# Side-chain replacements in an antibody Fv modelled against BlaI

BlaI is a bacterial transcriptional regulator, known as a repressor of β-lactamase expression. The site addressed here spans a helix end and its adjoining loop, a pair of strands and the loop between them, and the start of a further helix.

Target sequence: MAKSETKRPTDAELEILRVLWDRGPCTVRDVLDELSRTRDIGYTTVLKLMQIMTEKSLVARDESNRSHVYRACHKQGQTQRQLVADLMQRAFGGAADKLVMQALKLKKVSADDMAKIRKLLDDLED

Starting Fv: VH: EVQLQQSGAELVKPGSSVKISCKTSGDSSLQTFINWVKQSHGKSLEWIGNINDDNGVTRYNQKFKGKATLTVDKSSSTAYIQLNSLTSEDSAVYYCARTEHDIVNGKLVIIEYWGQGTTLTVSS VL: DIVMTQSPASLSASVGDTVTITCRASEFIDSFLTWYQQKQGGSPQLLVYAASNLADAVPSRFSGSGSGTQFSLKINRLQPEDFGTYYCQHYRSYPYAFGGGTKLEIK

This is the structural model for those sequences.
Amino acid sequence: MAKSETKRPTDAELEILRVLWDRGPCTVRDVLDELSRTRDIGYTTVLKLMQIMTEKSLVARDESNRSHVYRACHKQGQTQRQLVADLMQRAFGGAADKLVMQALKLKKVSADDMAKIRKLLDDLED
Amino acid sequence: EVQLQQSGAELVKPGSSVKISCKTSGDSSLQTFINWVKQSHGKSLEWIGNINDDNGVTRYNQKFKGKATLTVDKSSSTAYIQLNSLTSEDSAVYYCARTEHDIVNGKLVIIEYWGQGTTLTVSS
Amino acid sequence: DIVMTQSPASLSASVGDTVTITCRASEFIDSFLTWYQQKQGGSPQLLVYAASNLADAVPSRFSGSGSGTQFSLKINRLQPEDFGTYYCQHYRSYPYAFGGGTKLEIK
């Protein structure tokens, strides 16, 4: 198996993936327009990042038209589960309960969030 | 021919609410969006909005904000549209459409399946 | 919001004819345009995406063209089963929007 680090997105790459997960396939301009809402970033920087992400198989590219279109290779939940699994092994010795406890301690859980967590736990017991 | 299964026709009174279901069969490794479309009396189609079936993120046509609420239930692979405060103007056929995007041999491919439509009649 | 203007609103043609339906976008949409066919009593079905790519199982007598703001759907050697209504739709940005439709009647 190849090194896991070659498939793990950096923070900048995750930011781009969130745009693709939310909107579906995007051009570099589409991604730039979304990211520019919250930070100062240039077209050339986004283009280079998306080219690197193509090489890392984080995104796939359609080159058949003038504006290249990119899609995320994996669904958001799939990438999130991969990141959680890596963190669980590397920092928590595989102990899912310890990871979940620390996540709950990071912020106050709203009544809505608590209800969702309870429902999820109920569904999993079946 | 693959066709999404929508819930049956509805006859409802003004002011009420209705929830239309769309079975999505959603075991795809591809990113999938469920679009909802209104067609009034065989006229032009109106895009209501869509929902990402993985993360639940929704987008609405501003015309339908407050009228329509889109949800998905992953455990049953079913998408829903709820329509509120119904008037005769809401009488229409409502479609769901499942859109998937892939890139095959460097080329974007769009795969799309439509439901059979659900007729909503709002009558006093 | 991007408005799609479709023409003609209706069209009568004979079997064997070649017909062209056009669609204009109020803003640049690159090639992010689909064409749909809706037969009587049926759901819309995808014919063309990305302005010119035929969807699976669509006969080659259909062809889409255009980019930017001007688009066309051409049907060669018109067949009886081509009767119905045709819609363009842009998917460049939210909200998506359809053209007004073209009702194709076969003489």

Residues are numbered sequentially along each chain, not by an antibody numbering scheme. All structures and binding outcomes are computed predictions, not measurements. Each trial modifies the running best and is compared with it.

## Contacts along the helix ends

Trial 1 combines heavy-chain Gln31→Met and Phe33→Thr, and predicted binding is reduced. In CDR-H1, Gln31 lies against target Trp21 and hydrogen-bonds to the backbone of target Leu20 and Trp21, while Phe33 covers target Asp22, Arg23 and Gly24. Methionine lacks the amide for those bonds and meets only Gly24, and the smaller threonine makes no lasting contact. Either loss could explain the result, and neither replacement is kept.

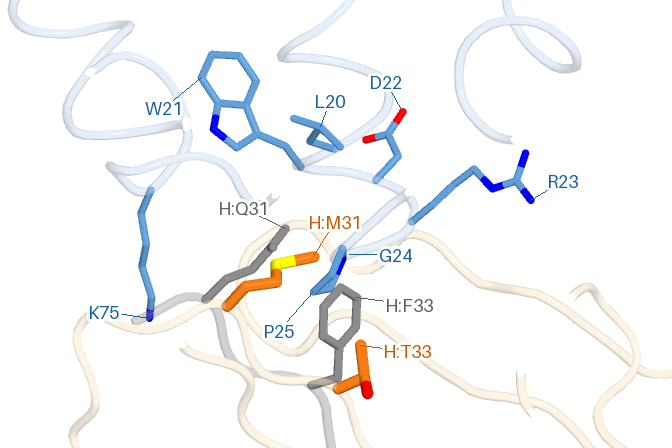
Heavy-chain Gln31→Met and Phe33→Thr near target Leu20 to Pro25 and Lys75, with old side chains in gray, new ones in orange and target residues in blue. Each close-up shows one of several predicted models, with close polar atoms joined by dashes; the discussion ignores those that don't recur across predictions.

Trial 2 pairs heavy-chain Asn55→Tyr with Asp102→Lys and leaves predicted binding essentially unchanged. In CDR-H2, Asn55 hydrogen-bonds to target Asp22 and Gln76, whereas tyrosine lies along Gln76, Gly77 and Gln80 and bonds to Gln80. In CDR-H3, the charge reversal removes a salt bridge to target Arg71. Elsewhere, heavy-chain Arg59 gains a salt bridge to target Asp22, while heavy-chain Gln31 and Asn52 lose bonds to the target backbone. Gains and losses may offset each other, and the running best stands.

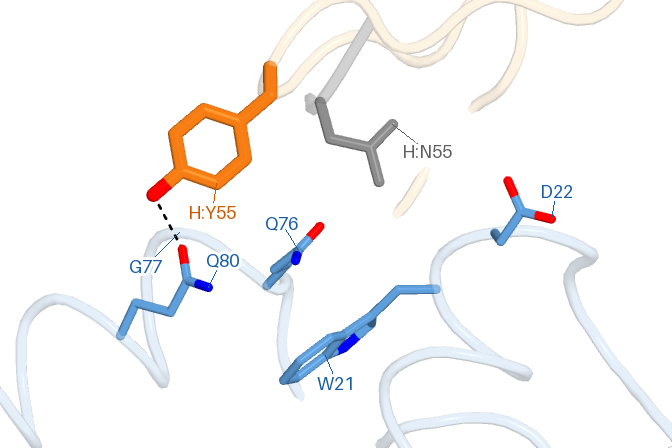
Heavy-chain Asn55→Tyr with target Trp21, Asp22, Gln76, Gly77 and Gln80.

## The strand surface and its borders

Trial 3 introduces heavy-chain Ile103→Phe and light-chain Asp30→Glu, and the pair is computed to be favorable. Phe103, in CDR-H3, meets the same target residues as isoleucine: Ala60, Arg61, Asp62 and Arg71. A flat ring may cover these strands better, since arginine offers both an aliphatic stem and a planar head to rest against. Glu30, in CDR-L1, preserves the hydrogen bond to target Ser67. The salt bridge from heavy-chain Asp102 to target Arg71 disappears, so the design can evidently do without it. Both replacements are carried forward.

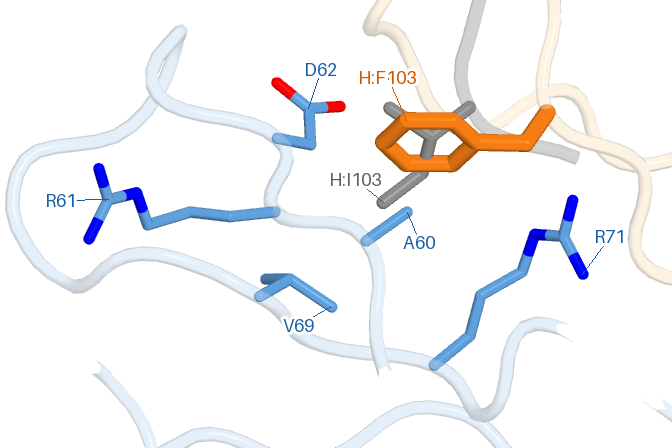
Heavy-chain Ile103→Phe with target Ala60, Arg61, Asp62, Val69 and Arg71.

In trial 4, heavy-chain Gly106→Tyr and light-chain Arg92→Tyr have a strongly negative predicted effect. Beforehand, Gly106 in CDR-H3 just grazes target Arg61, Asp62 and Glu63, and Arg92 in CDR-L3 forms a salt bridge with target Asp30. The variant cannot be placed reliably on the target, so its contacts are unknown. Tyrosine cannot supply the lost positive charge, and replacing glycine may crowd or reshape the loop, but the causes cannot be separated. Both replacements are dropped.

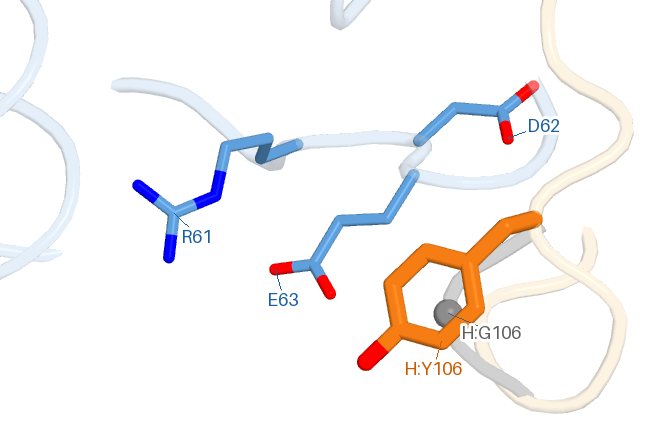
Heavy-chain Gly106→Tyr with target Arg61, Asp62 and Glu63.

## Loop contacts around the site

Trial 5 makes the heavy-chain replacements Ser29→Gly, Asp54→Glu and His101→Trp, and the design ranks better. Position 29 only brushes target Lys75, before and after. Asp54 has no stable contact in the running best, whereas the longer glutamate lies against target Lys75 and hydrogen-bonds to the backbone of Gly77. Trp101 keeps histidine's contact with target Pro25 and offers a broader ring, a common partner for proline. Heavy-chain Leu108 also gains contact with target Val69 and Arg71, while heavy-chain Ser28 loses its backbone bond to Lys75. No single replacement can be credited, and all three enter the running best.

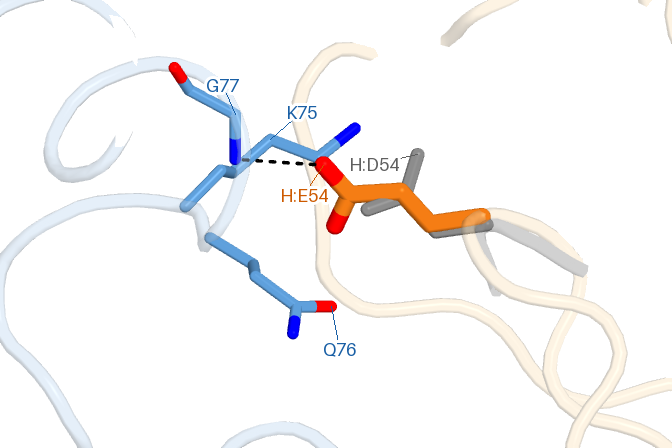
Heavy-chain Asp54→Glu with target Lys75, Gln76 and Gly77.

Trial 6 tests the reversion light-chain Glu30→Asp, and predicted binding is about the same. Both acids hydrogen-bond to target Ser67, so side-chain length seems to matter little here. This points to heavy-chain Phe103 as the likelier source of the gain in trial 3, although the background has since changed. Glu30 stays.

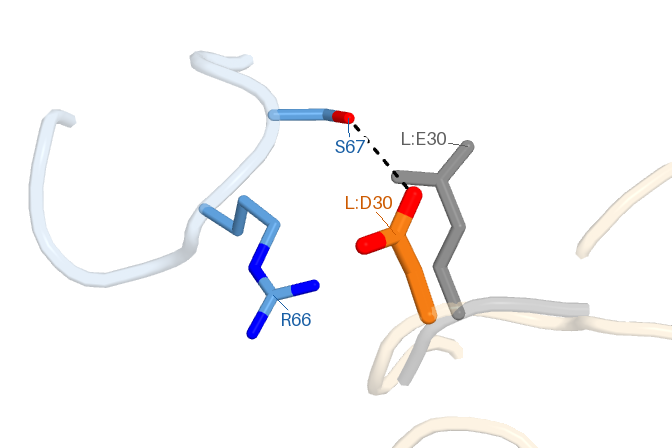
Light-chain Glu30→Asp with target Arg66 and Ser67.

## CDR-H2 and CDR-H3 at the helix and strands

Trial 7 combines heavy-chain Asn52→Leu and Leu108→Ser, and predicted binding is sharply reduced. Asn52 hydrogen-bonds to the backbone of target Trp21 and Asp22, while leucine can only rest against Asp22. Leu108 spans target Pro25, Asp62, Val69 and Arg71 and bonds to Asp62 through its backbone. Serine keeps that bond and adds one from its hydroxyl, but touches only Asp62. The new bond apparently cannot offset the combined loss of polar anchoring at the helix and nonpolar cover over the strands. The pair is discarded.

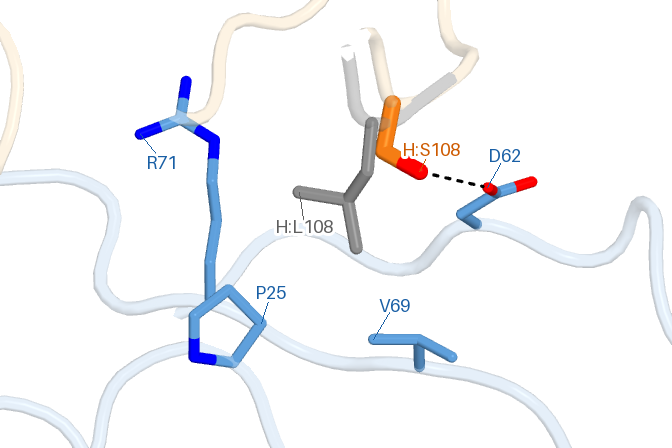
Heavy-chain Leu108→Ser with target Pro25, Asp62, Val69 and Arg71.

With heavy-chain Asn52→His and Arg59→Asn, trial 8 ranks far worse. The replacements remove the amide that bonds to the backbone of target Trp21 and Asp22, and the charge that pairs Arg59 with target Glu34 in the running best. The modelled placement is too uncertain to read new contacts from. Both variants lacking Asn52 fare badly, suggesting that its compact amide matters, though each carries another replacement. The running best is retained.

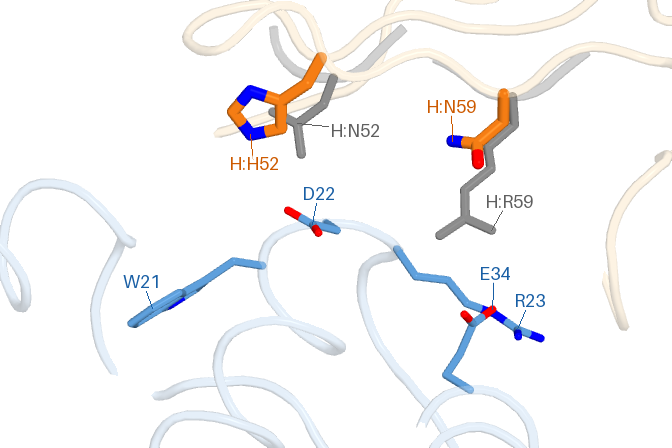
Heavy-chain Asn52→His and Arg59→Asn, laid onto the earlier design's pose, with target Trp21, Asp22, Arg23 and Glu34.

## The loop between the strands and the nearby surface

Trial 9 makes the single replacement light-chain Ser31→Asn, and the predicted effect is neutral. Serine in CDR-L1 scarcely reaches target Asn65, whereas asparagine hydrogen-bonds to it. Heavy-chain Glu54 also gains contact with target Gln76. A bond to an exposed loop may be worth little because it displaces similar bonds to water. The replacement is not adopted.

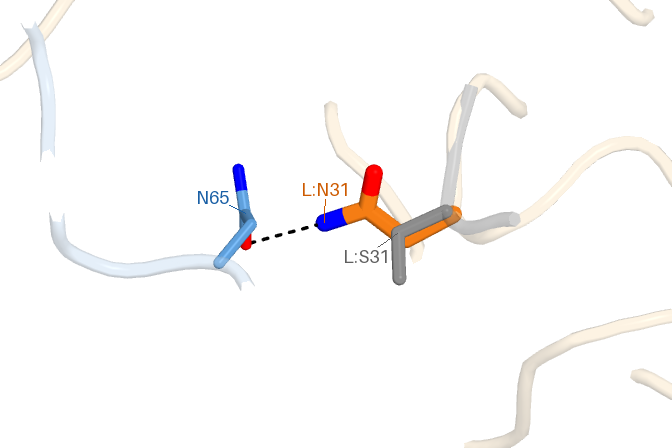
Light-chain Ser31→Asn with target Asn65.

Heavy-chain Leu108→Tyr, in trial 10, leaves predicted binding unchanged. Tyrosine keeps the backbone bond to target Asp62 and the contact with Val69, but gives up the rest of leucine's packing, including Pro25 and Arg71. Heavy-chain Phe103 also loses target Ala60 and Arg61, and heavy-chain Glu54 loses its bond to target Gly77. The contacts do not explain why these losses are tolerated. Leu108 remains.

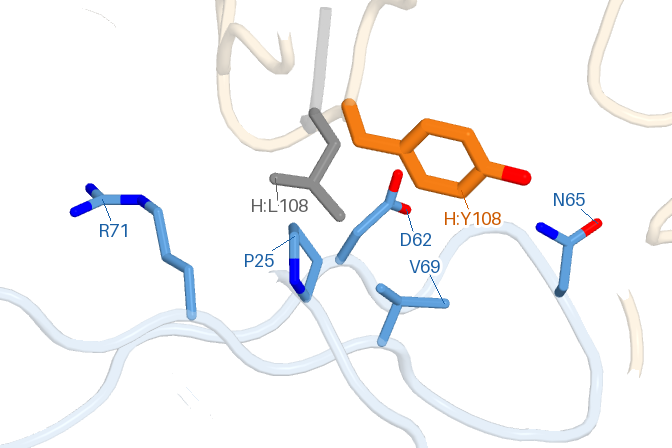
Heavy-chain Leu108→Tyr with target Pro25, Asp62, Asn65, Val69 and Arg71.

## Nonpolar side chains facing the helix and strands

In trial 11, heavy-chain Val57→Leu ranks about the same. Either side chain in CDR-H2 rests against target Asp22, and the extra carbon finds no new partner. Light-chain Tyr94 loses contact with target Arg23 at no apparent cost. Val57 is kept.

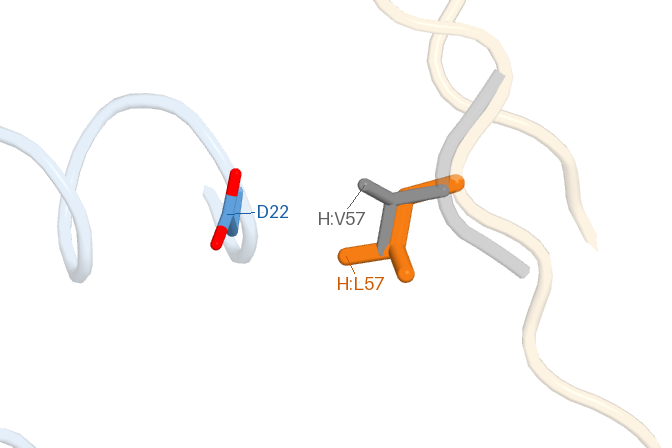
Heavy-chain Val57→Leu with target Asp22.

Trial 12 tests heavy-chain Leu108→Phe, which is computed to be unfavorable. The ring keeps contact with target Asp62, Val69 and Arg71 and reaches Tyr70, but leaves Pro25; the backbone bond persists. Tyrosine also leaves Pro25 without a penalty, so that loss alone does not account for the outcome. Neither aromatic residue improves on leucine, which stays in the running best.

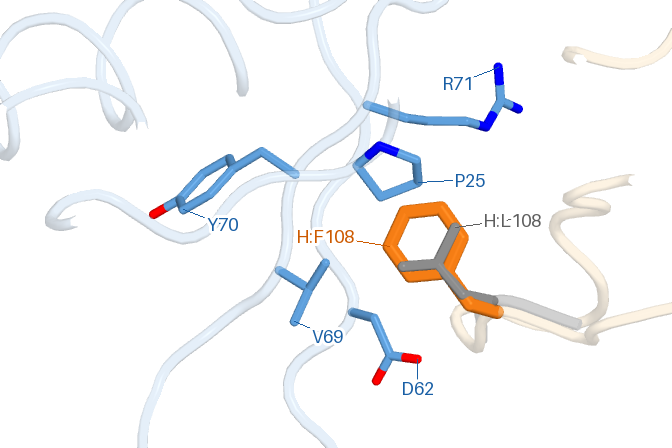
Heavy-chain Leu108→Phe with target Pro25, Asp62, Val69, Tyr70 and Arg71.

## Light-chain aromatics and CDR-H1

Trial 13 introduces light-chain Tyr94→Leu, and predicted binding is improved. Tyrosine in CDR-L3 lies against target Arg23, whereas leucine has no persistent target contact. Heavy-chain Arg59 now lies against Arg23, despite their like charges. Removing the ring may relieve crowding around these arginines, but the contacts offer no clear explanation. The replacement is carried forward.

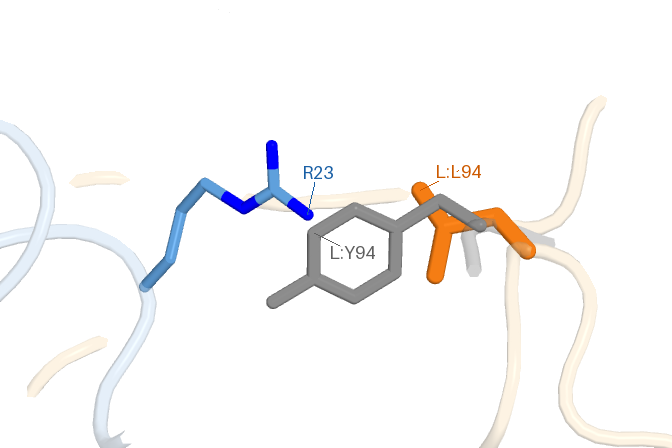
Light-chain Tyr94→Leu with target Arg23.

Trial 14 combines heavy-chain Asp27→Gly and Gly29→Leu with light-chain Phe32→Leu, and the predicted effect is strongly negative. In CDR-H1, position 27 has no lasting target contact and position 29 only skims target Lys75, before and after. In CDR-L1, Phe32 covers target Thr27 and Val69, and leucine holds neither. Heavy-chain Lys107 also loses target Asp62, while heavy-chain Ser28 regains its backbone bond to target Lys75. Loss of the ring is the most visible cause, but moving a glycine may also alter CDR-H1. None of these replacements is kept.

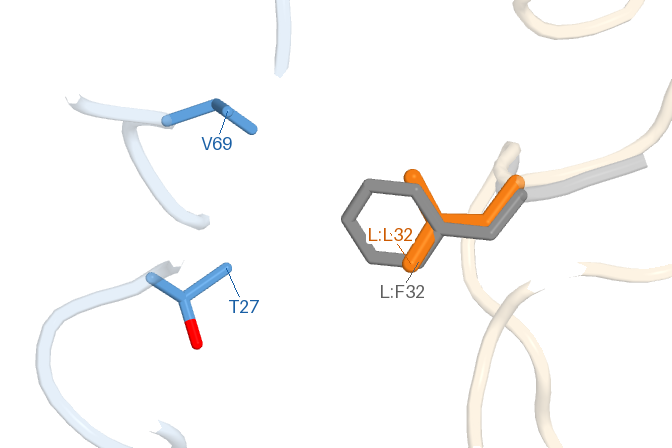
Light-chain Phe32→Leu with target Thr27 and Val69.

## The resulting design

The overall best is the design from trial 13, which ranks far better than the start and has a confidently predicted interface. It carries heavy-chain Ser29→Gly, Asp54→Glu, His101→Trp and Ile103→Phe, with light-chain Asp30→Glu and Tyr94→Leu.

Final Fv: VH: EVQLQQSGAELVKPGSSVKISCKTSGDSGLQTFINWVKQSHGKSLEWIGNINDENGVTRYNQKFKGKATLTVDKSSSTAYIQLNSLTSEDSAVYYCARTEWDFVNGKLVIIEYWGQGTTLTVSS VL: DIVMTQSPASLSASVGDTVTITCRASEFIESFLTWYQQKQGGSPQLLVYAASNLADAVPSRFSGSGSGTQFSLKINRLQPEDFGTYYCQHYRSLPYAFGGGTKLEIK

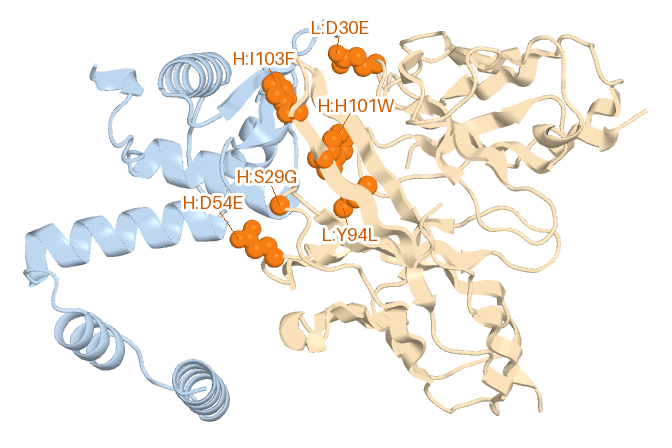
The whole final complex, with the target in pale blue, the binder in pale orange and side chains that differ from the start as orange spheres.

## What the predictions favor against BlaI

Around target Leu20 to Gly24, the predictions favor amides that bond to the exposed backbone, supplied by heavy-chain Gln31 and Asn52, beside the ring of heavy-chain Phe33. Near target Lys75 to Gly77, the preferred design uses the reach of heavy-chain Glu54.

Across the strands and the loop holding target Pro25, they favor broad nonpolar cover: heavy-chain Trp101 on Pro25, Phe103 over Ala60 to Asp62 and Arg71, Leu108 between Pro25 and the strands, and light-chain Phe32 on Thr27 and Val69. Light-chain Arg92 supplies a positive charge for target Asp30, and either acid at light-chain position 30 suits target Ser67. Much of this evidence comes from grouped replacements, so individual contributions remain inferred.

The changes to avoid are removing those amides or contact-making rings at heavy-chain 33 and light-chain 32, and, more tentatively, shrinking heavy-chain Leu108, enlarging heavy-chain Gly106 or neutralizing light-chain Arg92. More bulk is not always preferred: leucine ranks above phenylalanine at heavy-chain position 108 and above tyrosine at light-chain position 94. An extra hydrogen bond to the target's exposed Asn65 brings no predicted gain in binding.